Mutational analysis of a minibinder against 7,8-dihydroneopterin aldolase

The target was bacterial 7,8-dihydroneopterin aldolase.

Target sequence: MGIIRLNNMNFYGYHGVYEFEKEQGTNFEIDLELFTDLTKSSASDNIEDTINYEDVYELVKKVFGSKSYFLLEKLANSICRSIFKEYKIEKLIIRVRKIDAPIDGKLDSVEIQLSRKKSDYV

Starting binder sequence: SAHERMMRLIERIIRMLEEFLRRNAGNGSAYGKIKLARRLLRFFERKRDEGKSAAALEIEKAFRLLQ

The two are predicted to dock like this:
Amino acid sequence: MGIIRLNNMNFYGYHGVYEFEKEQGTNFEIDLELFTDLTKSSASDNIEDTINYEDVYELVKKVFGSKSYFLLEKLANSICRSIFKEYKIEKLIIRVRKIDAPIDGKLDSVEIQLSRKKSDYV
Amino acid sequence: SAHERMMRLIERIIRMLEEFLRRNAGNGSAYGKIKLARRLLRFFERKRDEGKSAAALEIEKAFRLLQ
């Protein structure tokens, strides 16, 4: 019914397959789209009837920093799993960007996108 | 020994990376290569200083960059 977006969350992290990535780190950017029914909260104006996006940000930050992941999609999937565990959400879309990926070339980032439903995790 | 060969290889890679960086100083078209070369140099210098082996993955990355 509605979408809550957390756009371009920035974190410094140590994710990657190369040892130098795990030692040196780089910047990551995360977009998150929470597909949820906003009918009640839009009518009531009560924060108890919606998903507190501040809490979602903190959960993303916690999972992001919990360990070093080899693959962007594994990191992204772990974030989705944690969100579905804590919130009643129909669908998630997540994008994770690694800035300064160790590629012999000039590009802004490497990005992966996942689309997930709660049933993907049970 | 395999360890001695590894240390000699790391020393050679460091010299190649240093020369690459000197020859490409100020070369904007090599921006991505220069950034990666600096990251690899820091990594291999640490391995040399600690007397530790480098994994094949990092060695292969360095040689691919330097071609």

All complexes were modelled, and the binding outcomes drawn from them are predictions, not measurements.

The first design combined L36G in the binder's second helix with L57Q in its third, and predicted affinity decreased. Neither it nor the starting binder could be placed reliably on the target, so contacts offered no explanation. The starting binder remained the incumbent, the best design so far.

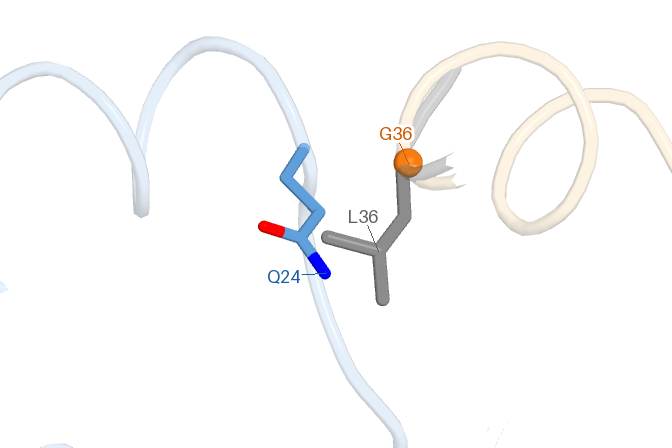
L36G near target Gln24, with the old binder laid onto the new pose (old side chain gray, new orange, target residues blue). Throughout, dashed lines are the polar contacts of just the one model drawn; some don't hold up in repeat predictions, and the text doesn't count them.

With F43Y in helix 2 and E58D in helix 3, the modelled interface improved greatly. The binder now adopted a defined position. Its Tyr43 hydrogen-bonded to target Glu19 and lay against Glu19, Phe20 and Glu23, while its Asp58 contacted target Tyr18 and Glu19 and hydrogen-bonded to the backbone of Glu19 and Phe20. A short carboxylate suits the exposed amides at the start of a helix, and the added hydroxyl plausibly supplied another anchor. Their contributions were not separated, and both mutations were carried forward.

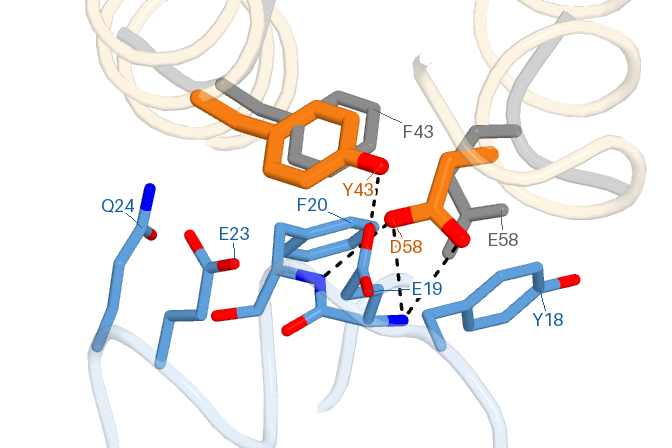
F43Y and E58D with target Tyr18, Glu19, Phe20 and Glu23.

Predicted affinity increased when R42I in helix 2 and L65V in helix 3 were added. Binder Ile42 only grazed target Gln24, against which the arginine had rested, and Val65 gave up the leucine's marginal contact with target Asp104. Elsewhere, hydrogen bonds formed from the binder's Lys33 backbone to target Asp104 and from its Lys35 to the backbone of target Gly105. The benefit may therefore have been indirect, through better seating of helix 2 against this target loop. This design became the incumbent.

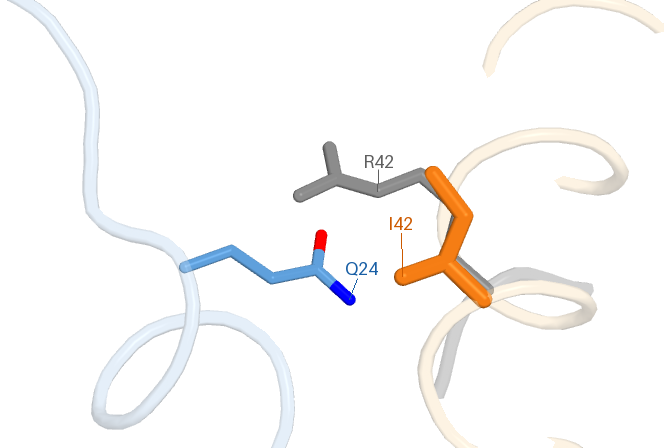
R42I beside target Gln24.

G32S in helix 2, paired with K61R in helix 3, caused the modelled interface to deteriorate sharply. Like the lysine, binder Arg61 contacted target Tyr18 and bonded to the Pro102 backbone. Binder Gly32 had only skimmed the target loop, whereas Ser32 pressed against Asp104 and Gly105 and bonded to the latter's backbone. The loop hydrogen bonds of binder Lys33 and Lys35 disappeared, as did the contact of binder Tyr31 with target Lys106, suggesting crowding.

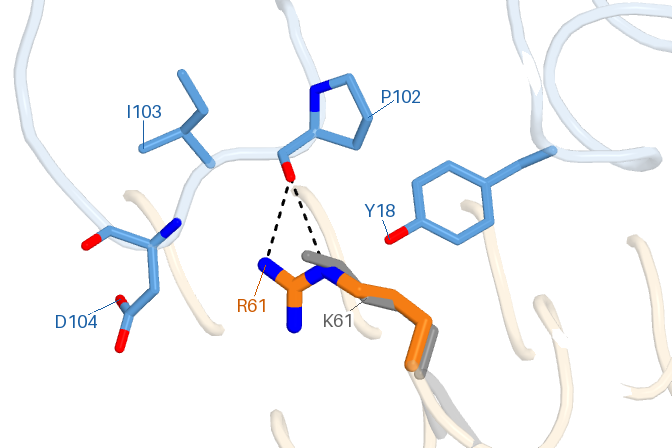
K61R with target Tyr18, Pro102, Ile103 and Asp104.

The next design carried K35Y and I42L, both in helix 2, and its predicted affinity decreased. Binder Tyr35 exchanged the lysine's bond to target Gly105 for packing and a backbone hydrogen bond at Asp100, while binder Leu42 made fuller contact with target Gln24. The Gly105 bond may have been worth more than these gains, although either mutation could have been responsible.

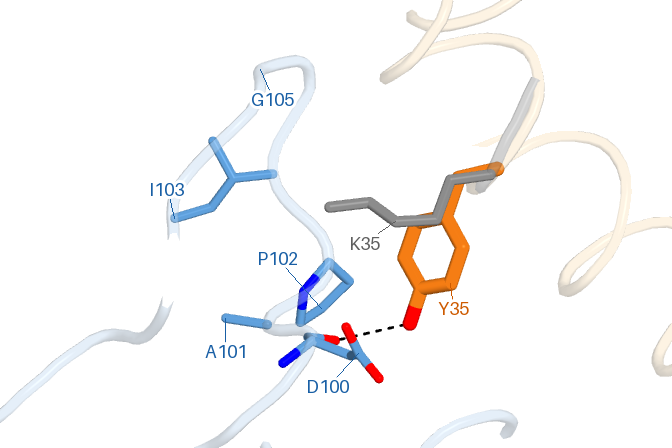
K35Y with target Asp100, Ala101, Pro102, Ile103 and Gly105.

After the helix 2 mutations Y43F and K47R, the modelled interface deteriorated. Binder Arg47 preserved the salt bridges to target Glu19 and Glu23, and Phe43 kept the ring's packing but lost its hydrogen bond to Glu19. Binder Asp58 now lay near the like charge of Glu19, and binder Arg39 lost its bond to the backbone of target Gly25. This was consistent with a role for the Tyr43 hydroxyl in positioning Glu19, though its removal was not tested alone.

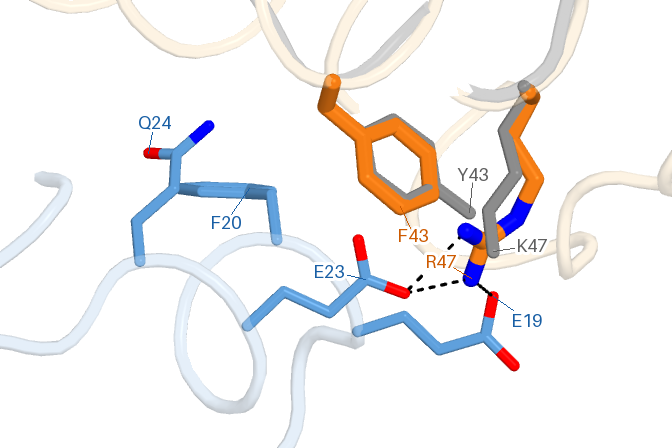
Y43F and K47R with target Glu19, Phe20 and Glu23.

R39D in helix 2 and S53R in the following loop produced a large decrease in predicted affinity. Binder Arg39 had formed a salt bridge with target Asp100 and hydrogen bonds to Gln24 and the backbones of Gly25 and Asp100. Asp39 retained only the packing against target Phe20, and the loop bonds of binder Lys33 and Lys35 also vanished. Since binder residue 53 merely brushed target Glu19 in either form, the charge reversal near Asp100 was the likelier cause.

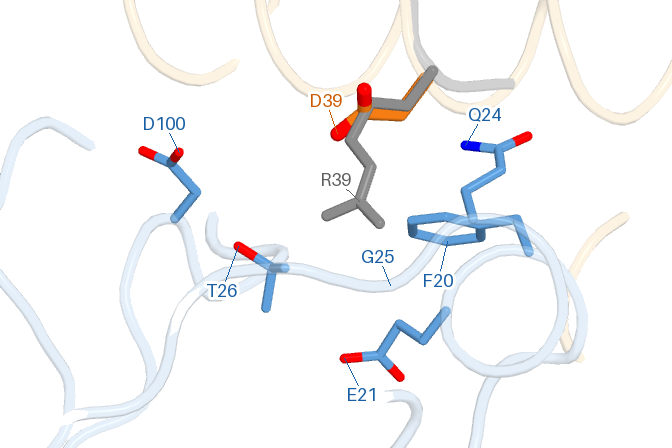
R39D with target Phe20, Gln24, Gly25 and Asp100.

The modelled interface deteriorated with Y31E in helix 2 and L57F in helix 3. Binder Phe57 rested on target Tyr18 as the leucine had, and binder Glu31 replaced aromatic packing against target Lys106 with a salt bridge. However, binder Lys33 and Lys35 lost their loop bonds, and Leu36 traded target Asp104 for Phe20. The new charge pair apparently did not compensate.

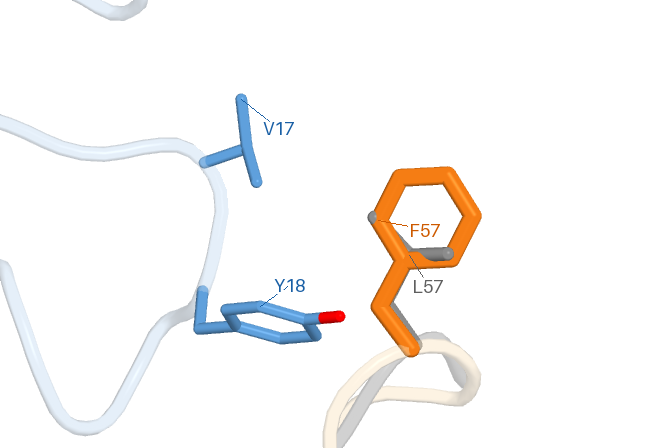
L57F beside target Val17 and Tyr18.

When K35T was combined with D58F, predicted affinity decreased steeply, and the binder no longer had a dependable placement. Threonine was probably too short to reach target Gly105 as the lysine had, and phenylalanine could not reproduce the aspartate's hydrogen bonds to the target backbone at Glu19 and Phe20.

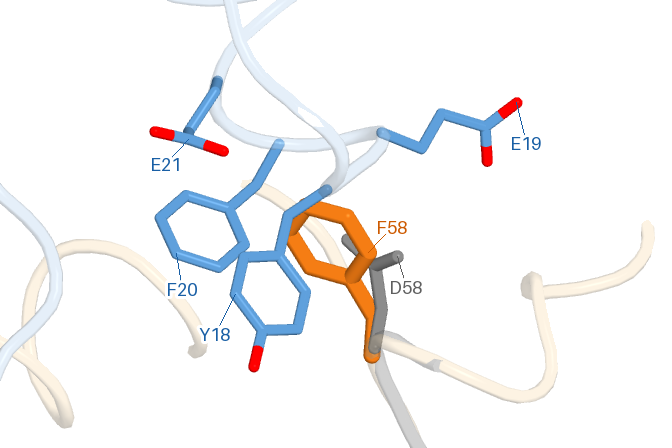
D58F near target Tyr18, Glu19 and Phe20, with the variant laid onto the earlier design's pose.

K35R together with R39A decreased predicted affinity. Binder Arg35 bonded to the target backbone at Asp100, Ala101 and Ile103 instead of Gly105. Binder Ala39 still touched target Phe20 and bonded to Gln24 through its own backbone, but the arginine's polar side-chain network was gone. An arginine one helical turn away seemed an inadequate substitute.

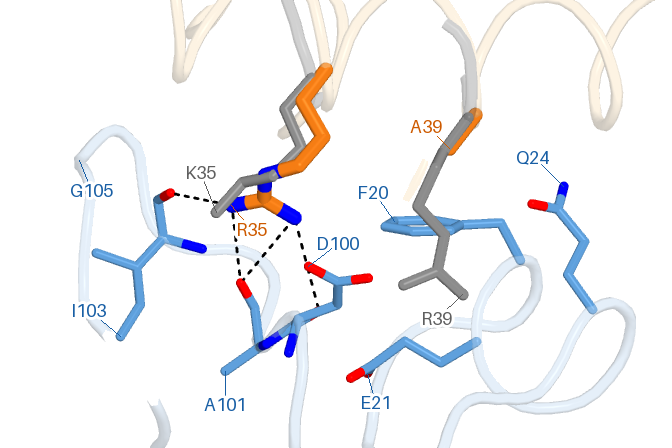
R39A and K35R with target Phe20, Gln24, Asp100, Ala101, Ile103 and Gly105.

The single mutation G32H made the modelled interface deteriorate markedly. Binder His32 lay against target Gly105 and Lys106 and bonded to the Gly105 backbone, while binder Tyr31 lost its contact with Lys106, and Lys33 and Lys35 lost their loop bonds. Glycine's lack of a side chain probably allowed the close approach that its neighbours needed.

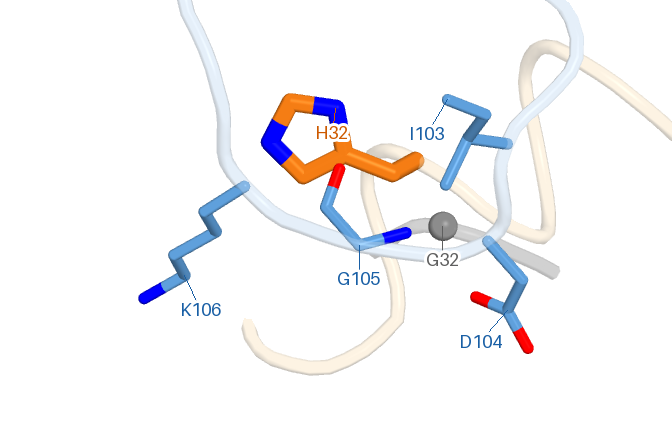
G32H with target Ile103, Asp104, Gly105 and Lys106.

A decrease in predicted affinity followed Y31T. Unlike the tyrosine, which had leaned on target Lys106, binder Thr31 made no persistent contact. Binder Leu36 again shifted from target Asp104 to Phe20, and the Lys33 and Lys35 loop bonds were lost, although Lys61 gained packing against target Pro102. The resemblance to the Y31E design suggested that the ring helped hold this end of the helix in place.

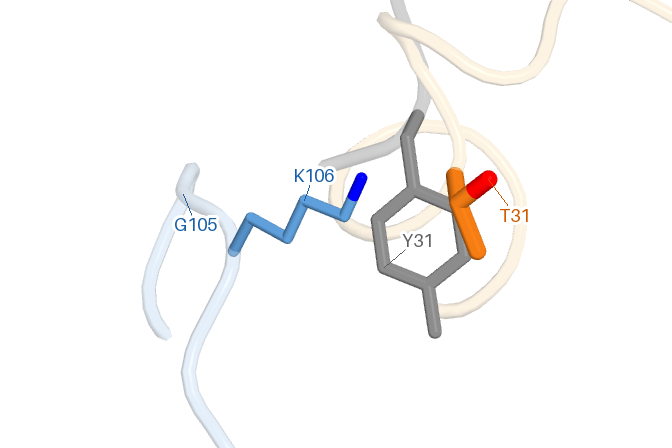
Y31T beside target Gly105 and Lys106.

With G32S alone, the modelled interface deteriorated. Binder Ser32 hydrogen-bonded to target Asp104 and the Gly105 backbone, but Lys33 and Lys35 lost their bonds to those same residues. Even a small side chain thus appeared to intrude. The setback was smaller than with G32S and K61R together, implying that Arg61 had added to that loss.

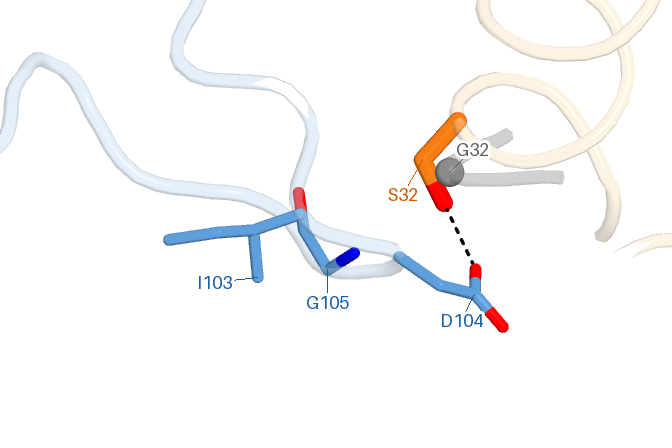
G32S with target Ile103, Asp104 and Gly105.

Pairing G32A with D58M greatly decreased predicted affinity and left the binder without a credible binding position. Methionine lacks the carboxylate that had engaged the target backbone at Glu19 and Phe20, and alanine may have crowded the target loop, but the effects could not be disentangled.

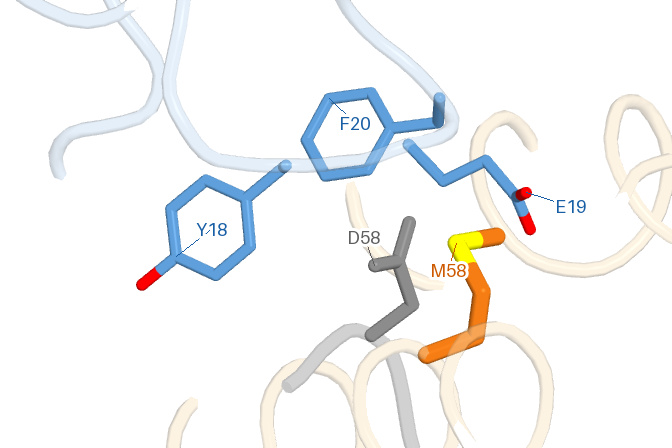
D58M near target Tyr18, Glu19 and Phe20, with the variant superimposed on the earlier design's pose.

A55M, in the loop between binder helices 2 and 3, left predicted affinity essentially unchanged. Methionine contacted target Glu19 as alanine had. Binder Lys61 gained packing against target Pro102, and binder Arg64 a hydrogen bond to target Tyr18, without evident benefit. The incumbent was retained.

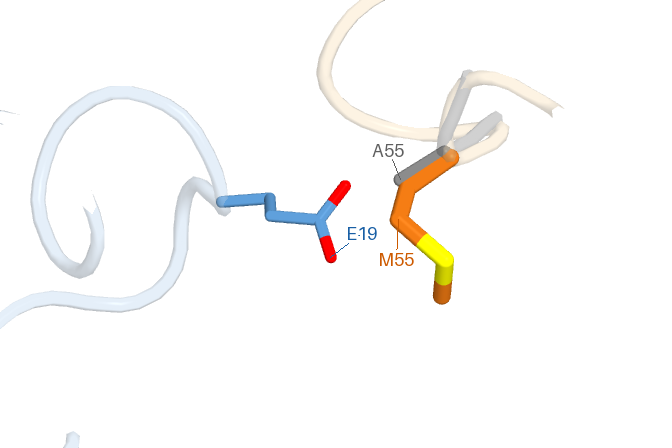
A55M beside target Glu19.

With K61L, the modelled interface improved. Binder Lys61 had contacted target Tyr18 and bonded to the Pro102 backbone; Leu61 gave up that bond and nestled against both Tyr18 and Phe20. A nonpolar side chain probably suited these aromatic rings better and avoided the cost of partly burying a charge. The mutation was carried forward.

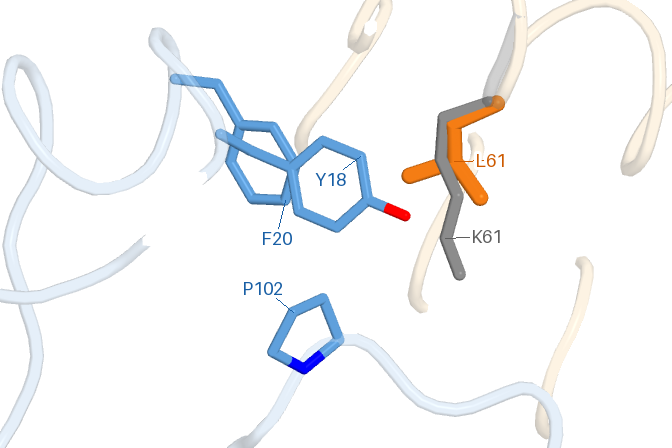
K61L with target Tyr18, Phe20 and Pro102.

Adding K33Y in helix 2 and A54H in the binder's loop sharply decreased predicted affinity. Binder Tyr33 lay against target Asp104 and Gly105 but lacked the salt bridge and backbone hydrogen bond that Lys33 had made with Asp104. Binder Lys35 left the backbones of target Ile103 and Gly105 for a salt bridge with Asp100, and Leu36 moved from target Asp104 to Phe20. Binder His54 added only a glancing contact with target Glu19, so disruption around Asp104 was the more plausible cause.

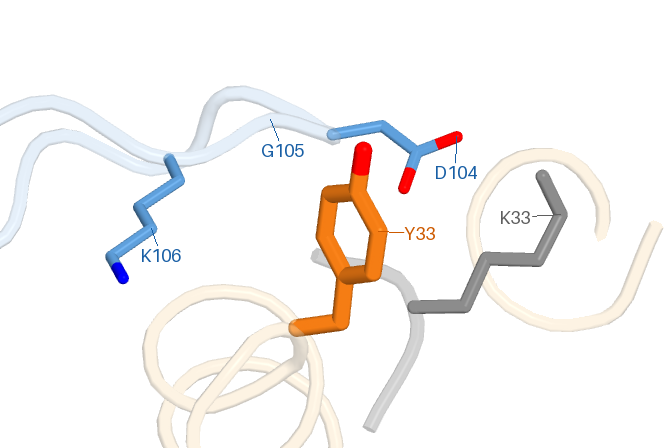
K33Y with target Asp104, Gly105 and Lys106.

The best design overall carried R42I, F43Y, E58D, K61L and L65V. Its interface was modelled with confidence, and its predicted affinity was far above that of the starting binder.

Final binder sequence: SAHERMMRLIERIIRMLEEFLRRNAGNGSAYGKIKLARRLLIYFERKRDEGKSAAALDIELAFRVLQ

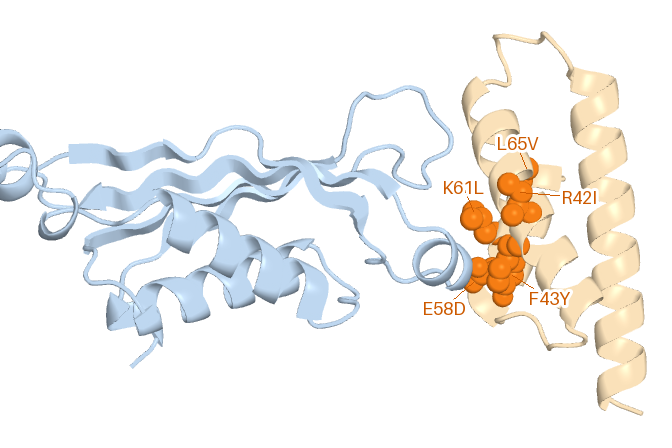
The final complex, with the target pale blue, the binder pale orange and side chains that differ from the start as orange spheres.

Overall, the predictions favored a binder that engaged two neighbouring target regions. Along target Tyr18 to Gln24, they favored a short carboxylate at binder position 58 for the Glu19 and Phe20 backbone, a hydroxyl-bearing ring at 43 for Glu19, and leucine at 61 for Tyr18 and Phe20. Binder Leu40 and Leu57 also covered this aromatic patch, Arg64 bonded to target Tyr18, and Arg46 and Lys47 complemented the target's glutamates. Binder Arg39 linked this region to the target loop from Asp100 to Lys106, where the models favored the binder's aromatic Tyr31, unobstructive Gly32 and long, basic Lys33 and Lys35, with Leu36 packed alongside. They disfavored added bulk at binder position 32 and loss of the ring at 31 and, on evidence from paired mutations only, replacement of Lys33, Lys35, Arg39, Tyr43 or Asp58. New contacts were consistently disfavored when they came at the expense of the existing hydrogen bonds to target Asp104 and Gly105.